Substitutions in a minibinder against a DUF5131 family protein

The target was a DUF5131 family protein from Nostocaceae.

Target sequence: MADKRIPILLQIPASLRFLSCEPLLEEITLSRYHSNGIGYLAHKIKCSNCGITGINPPDKYYQYCWQCYAKMSWLEPTISWVICGGESGPQSRPCHIEWIESIVRQCQADNTPVFVKQLGANTHHQGQRFKIRDKKGGEIEEFPEHLRIREFPLLVGD

Starting binder sequence: MKVIAFLKLGDDDDDISLDDLKEYLDIIKKHFKISSKAIQRFLDRFEEETRRRGKGPRIALALTHR

Backbone model:
């Protein structure tokens, strides 16, 4: 379903486009999408002078070309932020920490900011119930250290 | 004016609920310092679209005024 819906989102003029991957009910693959092998999360930029293109880190905006120092511009629309989390509330379905880890890895591979909102009320790790005290699993101190990630994007055009 | 657009993945229905929207707006308002007036306009448009369609939208748009 992501293959059909993300392209629609990318056609909407916006300063910020984000995906909310919640409630996570399965592993989600975000790296699939373009026939050229570049994922929806990639931030493509182009030099206004020499035309060289690159992938800009989402937490860092290259204002100037590394080759000729002219201004860089965005080549095409992209997803600039991902929020993810498990289900909360009564009878919450399981969320496996491995699913959150997968989202984080995919976002980090494309330098897309990722915000781990909550582990969910029914969290599992390595096939076992993961102990949480917060009702939604949203207390960052209870996350595994490598998932304590709450990054924010920049608004384009600021 | 700036537009924030988002898509919810991970639910079979994929429709955005009012509760979902309020959570995202809380996160966005604090970080981007969006005015309460801009947030209320976004909520009003979301509720109007939901009423018109009988269910929440698949992609939500927020307008920001600094």
């Amino acid at each position: 379903m992501a293959d059909k819906r993300i392209p629609i989102l990318l056609q909407i003029p916006a300063s910020l486009r984000f995906l909310s991957c919640e409630p996570l009910l399965e592993e989600i693959t975000l790296s699939r999408y373009h026939s050229n092998g570049i994922g929806y999360l990639a931030h493509k930029i182009k030099c206004s002078n020499c035309g060289i293109t690159g992938i800009n880190p989402p937490d860092k905006y290259y204002q100037y070309c590394w080759q000729c120092y002219a201004k860089m511009s965005w080549l095409e629309p992209t997803i600039s932020w991902v929020i993810c989390g498990g289900e909360s509330g009564p009878q919450s379905r399981p969320c496996h920490i491995e699913w959150i880890e997968s989202i984080v890895r995919q976002c980090q591979a494309d330098n897309t900011p990722v915000f781990v909102k909550q582990l969910g009320a029914n969290t599992h790790h390595q096939g076992q119930r993961f102990k949480i005290r917060d009702k939604k699993g949203g207390e960052i101190e209870e996350f595994p250290e490598h998932l304590r990630i709450r990054e924010f994007p920049l608004l384009v055009g600021d | 004016m700036k537009v924030i657009a988002f898509l919810k993945l991970g639910d079979d229905d994929d429709d955005i609920s009012l509760d979902d929207l309020k959570e995202y707006l809380d996160i966005i308002k604090k970080h981007f310092k969006i005015s309460s007036k801009a947030i209320q306009r976004f909520l009003d448009r979301f509720e109007e679209e939901t009423r018109r369609r009988g269910k929440g939208p698949r992609i939500a748009l927020a307008l920001t005024h600094r």

All structures and outcomes here are predictions, and none was tested by experiment.

The first trial changed the binder's alanine 5 to glutamate, phenylalanine 6 to histidine and leucine 7 to isoleucine. The binder was predicted to bind far less tightly. Its first strand had paired with the backbone of target Leu16, Phe18 and Ser20, but now it could not be placed reliably. A charge beside this nonpolar surface may have been costly, though no substitution was isolated. The starting design remained the baseline.

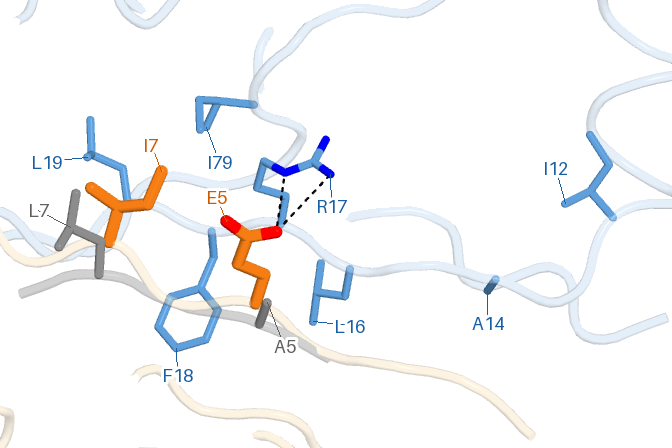
Leucine 7 to isoleucine and alanine 5 to glutamate (old side chains gray, new orange), with target Leu16, Phe18 and Leu19 in blue. Here and below, any dashes link polar atoms that lie close in one sampled model; the discussion ignores those that don't recur across predictions.

Trial 2, glutamate 23 to aspartate, was neutral for predicted binding and was not kept. In the binder's first helix, Glu23 had formed salt bridges with target Lys117 and Lys136. The shorter aspartate reached only Lys117, suggesting that the other bridge added little.

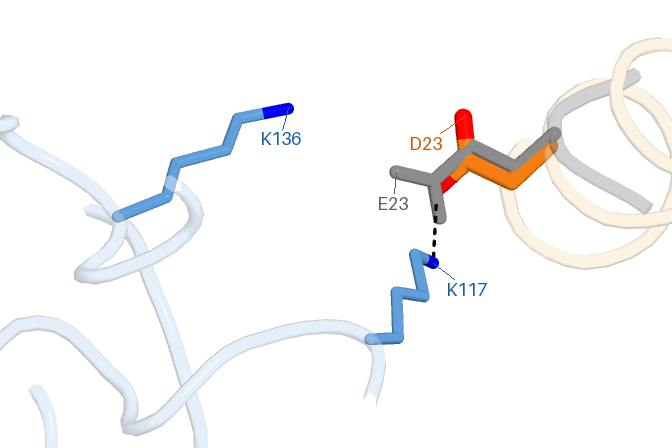
Glutamate 23 to aspartate, with target Lys117 and Lys136.

Trial 3 changed leucine 7 to methionine, glycine 10 to serine and leucine 61 to isoleucine. This variant was predicted to bind more tightly than the baseline. Binder Met7 retained the strand pairing and the contacts with target Arg5, Ile6 and Leu19, and its longer, flexible side chain also reached target Leu9. Binder Ser10 hydrogen-bonded to the backbone of target Pro23, which glycine had only grazed, while binder Ile61 still met target Ile12. Either new contact could have helped, and all three substitutions were carried forward.

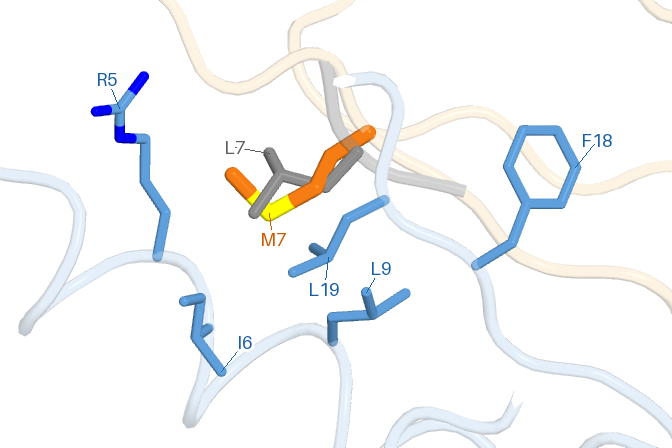
Leucine 7 to methionine, with target Arg5, Ile6, Leu9 and Leu19.

Trial 4 changed valine 3 to aspartate, methionine 7 to leucine and lysine 8 to proline. The predicted hold on the target loosened. The binder shifted, and its positions 3 and 7 lost their backbone pairing. Aspartate favors strands poorly and proline lacks an amide hydrogen, so either may have disturbed the strand. The baseline stood.

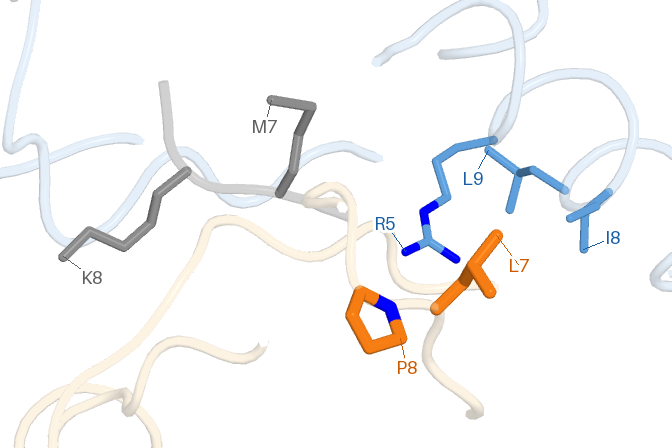
Methionine 7 to leucine and lysine 8 to proline near target Arg5, Ile8 and Leu9, with the old binder overlaid on the new pose.

Trial 5, histidine 31 to proline, improved predicted binding and was adopted. Both residues, in the first helix, lay against target Phe152. Nearby, binder Phe32 gained contact with target Trp81, while binder Tyr24 and Ile28 lost contact with target Phe18. Proline usually disrupts helices, but here it may have helped this segment settle differently against the aromatic surface.

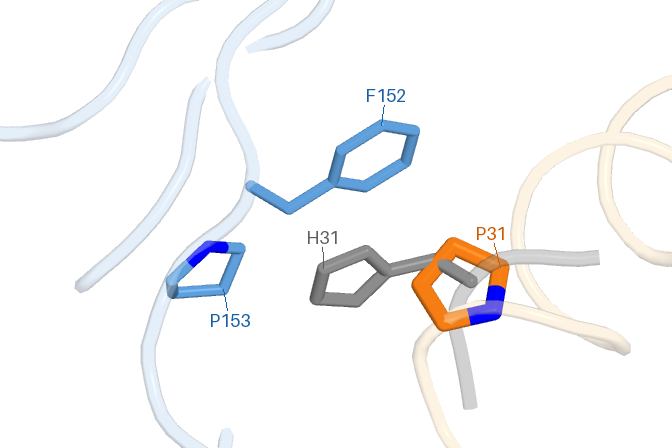
Histidine 31 to proline, with target Phe152 and Pro153.

Trial 6, phenylalanine 32 to tyrosine, was predicted to preserve affinity. The tyrosine hydrogen-bonded to the backbone of target Pro153 but gave up contact with target Trp81, perhaps an even trade. The binder kept Phe32.

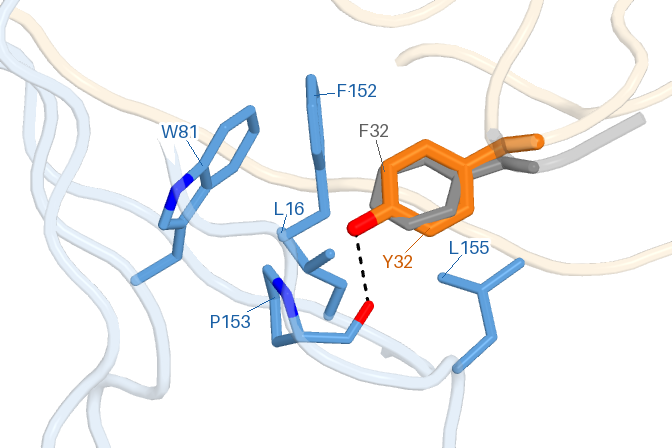
Phenylalanine 32 to tyrosine, with target Leu16, Trp81, Pro153 and Leu155.

With leucine 21 to alanine in trial 7, the binder was predicted to bind more tightly. Neither residue, in the first helix, made lasting contact with the target. Small changes elsewhere, such as binder Glu23 settling against target Lys117, came with losses and did not clearly explain the gain. Ala21 joined the baseline.

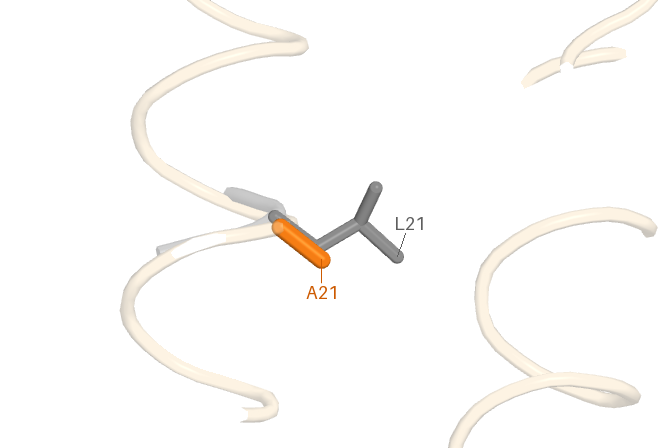
Leucine 21 to alanine, with no target residue near enough to draw.

Trial 8, valine 3 to tyrosine, was strongly unfavorable for predicted binding and was dropped. Binder Val3 had rested on target Ala14 and paired with the backbone of target Ser15 and Leu16. The variant gave no reliable bound structure, leaving the cause unclear.

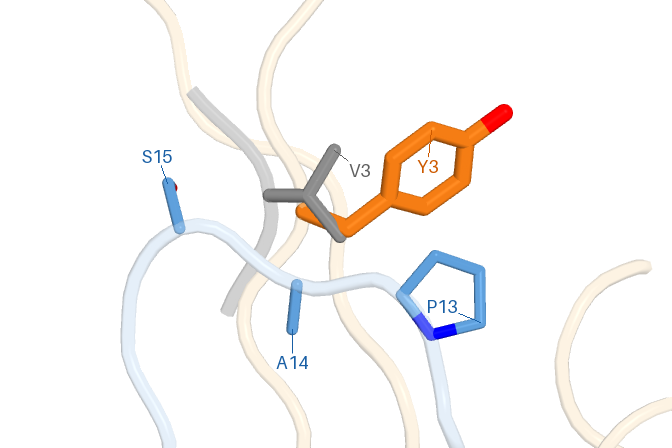
Valine 3 to tyrosine, with target Pro13, Ala14 and Ser15.

Trial 9 changed leucine 9 to methionine, aspartate 11 to glutamate and aspartate 12 to asparagine. The variant was expected to bind about as tightly as the baseline. Binder Met9 reached target Ile6, Leu19 and Ile28 but lost a backbone bond to target Glu22, and binder Asn12 could not keep the salt bridge to target Arg93. New packing may have offset lost polar contacts. None of these was retained.

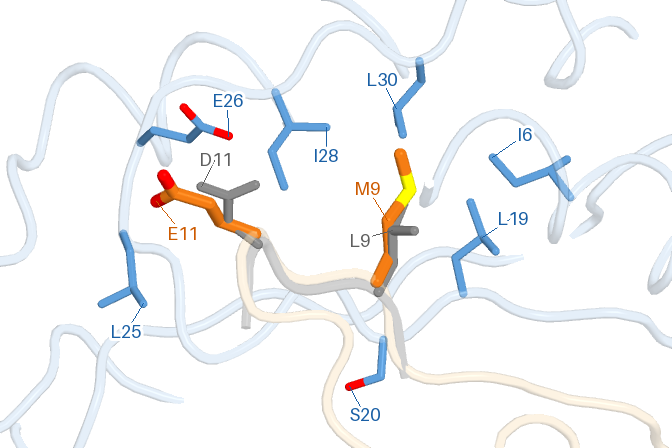
Leucine 9 to methionine and aspartate 11 to glutamate, with target Ile6, Leu19, Glu26 and Ile28.

Trial 10 combined valine 3 to tyrosine, aspartate 11 to glycine and isoleucine 61 to valine. The modelled hold was essentially unchanged, and the baseline stayed. This time binder Tyr3 preserved the strand pairing, so trial 8 could not be read as a simple lack of room. Binder Gly11 removed a negative charge near target Glu26 and bonded to the backbone of target Pro23, while binder Val61 met target Ile12. Either might have compensated for the tyrosine.

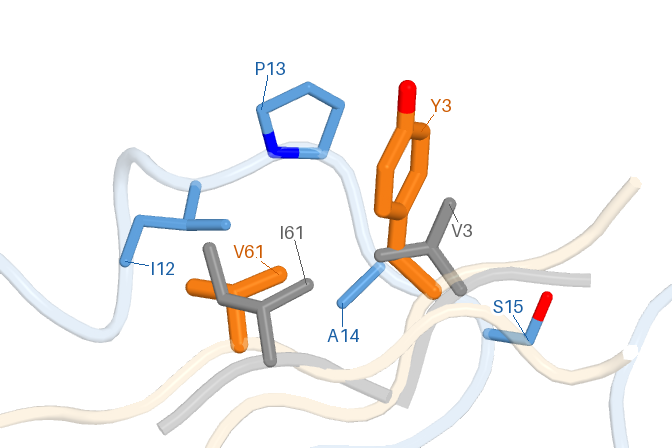
Valine 3 to tyrosine and isoleucine 61 to valine, with target Ile12, Ala14 and Ser15.

Trial 11 changed aspartate 11 to glycine, aspartate 13 to serine and glycine 56 to proline. These loop substitutions did essentially nothing to predicted binding and were left out. Binder Gly11 again bonded to target Pro23, but binder Leu9 lost its backbone bond to target Glu22. The other two positions made no stable contact before or after.

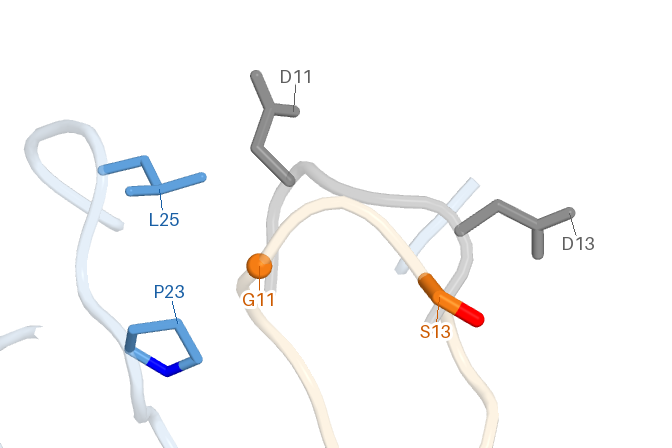
Aspartate 11 to glycine and aspartate 13 to serine near target Pro23 and Leu25, with the old binder overlaid on the new pose.

Trial 12, proline 31 to isoleucine, was predicted to lower affinity, so proline stayed. Histidine, proline and isoleucine all touched target Phe152, which suggests that proline's advantage lay in backbone shape more than in hydrophobic contact.

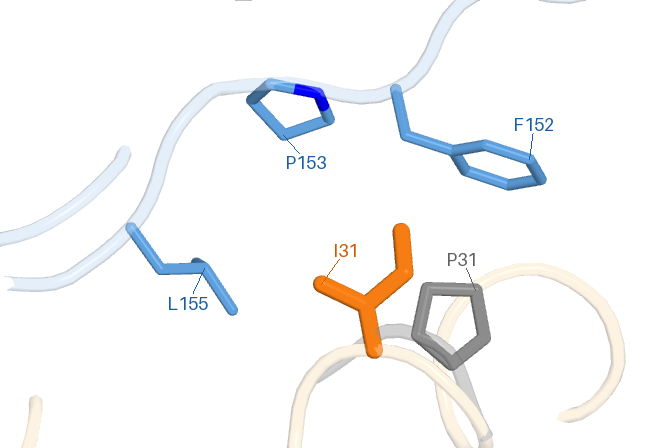
Proline 31 to isoleucine, with target Phe152, Pro153 and Leu155.

With serine 36 to aspartate in trial 13, the binder was predicted to bind about as tightly as before. Neither residue engaged the target from this site in the second helix, and serine remained.

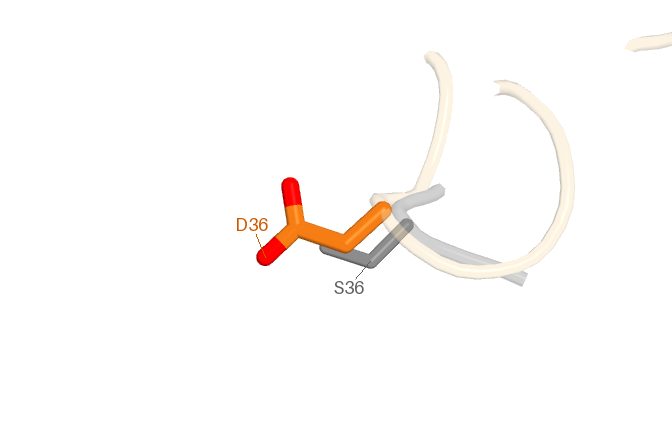
Serine 36 to aspartate, with no target residue close enough to show.

Trial 14, glutamine 40 to lysine, was neutral for computed binding and was not adopted. This site also lay in the second helix, where neither side chain had a steady target partner.

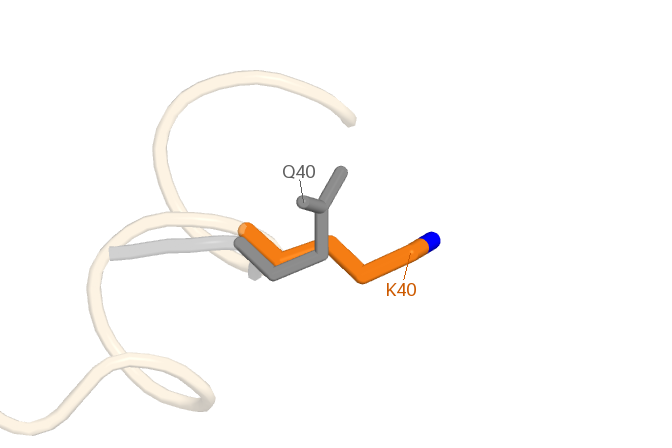
Glutamine 40 to lysine, with no target residue within drawing range.

Trial 15 changed lysine 2 to histidine, lysine 8 to valine and aspartate 11 to isoleucine. The variant was predicted to bind about as tightly as the baseline, which was retained. Binder His2 hydrogen-bonded to target Ser15 and Asp158, replacing lysine's bond to target Gly157. Binder Ile11 lay against target Leu25 and Glu26 without charge repulsion, but binder Val8 only brushed target Glu22, where lysine had packed. Gains and losses may have cancelled.

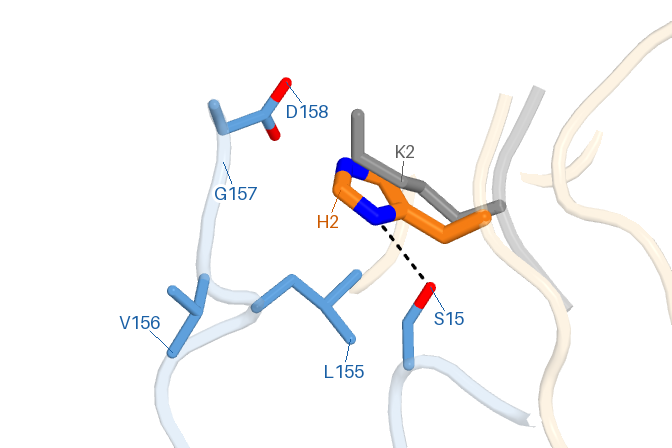
Lysine 2 to histidine, with target Ser15, Leu155, Gly157 and Asp158.

With phenylalanine 6 to tyrosine in trial 16, the predicted hold was about the same. Both rings rested on target Phe18, and the hydroxyl found no evident partner. Phenylalanine was kept.

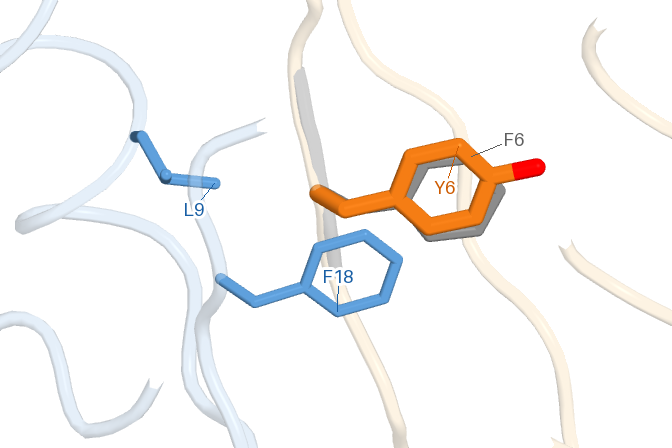
Phenylalanine 6 to tyrosine, with target Leu9 and Phe18.

Trial 17 changed alanine 5 to tyrosine, phenylalanine 6 to tryptophan and isoleucine 59 to valine. Together they greatly reduced predicted binding and were discarded. Binder Trp6 still met target Phe18. Binder Tyr5 now touched target Leu9 and Ile12, previously covered by binder Ile59, while the shorter Val59 lost steady contact. The tyrosine may have displaced that loop, although the effects could not be separated.

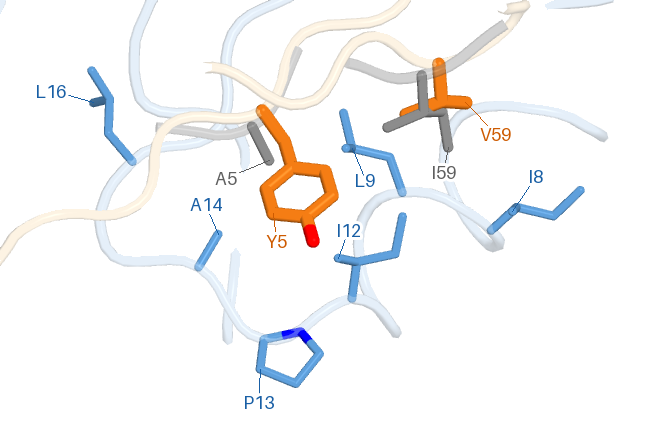
Alanine 5 to tyrosine and isoleucine 59 to valine, with target Ile8, Leu9, Ile12 and Ala14.

The best design was the baseline from trial 7, predicted to bind far better than the start. It carried leucine 7 to methionine, glycine 10 to serine, leucine 21 to alanine, histidine 31 to proline and leucine 61 to isoleucine.

Final binder sequence: MKVIAFMKLSDDDDDISLDDAKEYLDIIKKPFKISSKAIQRFLDRFEEETRRRGKGPRIAIALTHR

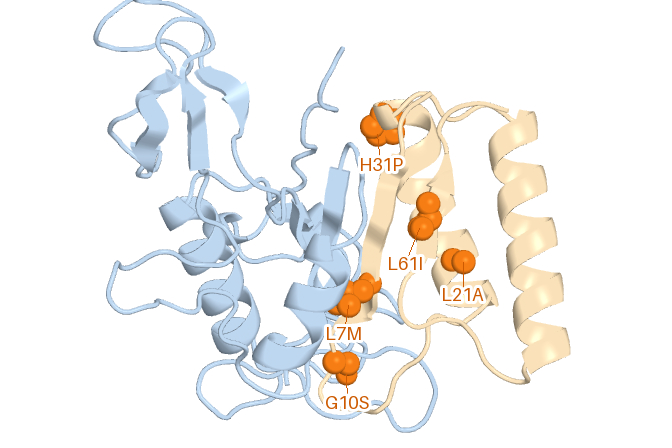
The final complex, with the target pale blue, the binder pale orange and side chains that differ from the start as orange spheres.

The predictions favored a binder strand whose positions 3, 5, 7 and 9 paired with the target backbone from Ser15 to Glu22. That strand did well with valine at 3, a small alanine at 5, phenylalanine or tyrosine at 6, and leucine or methionine at 9. Methionine at 7, a hydrogen-bonding serine at 10 and isoleucine at 61 were favored as a set. In the first helix, the preferences were alanine at 21, either acidic residue at 23 facing target Lys117, proline at 31 and an aromatic ring at 32. Binder Tyr24, Ile27 and Ile28 also lined the interface but were never varied.

The predictions disfavored isoleucine at binder position 31 and tyrosine alone at 3. They also disfavored combinations that put aspartate and proline into the pairing strand, or charge or bulk at 5, one of which also shortened binder Ile59 where it covered target Ile8, Leu9 and Ile12.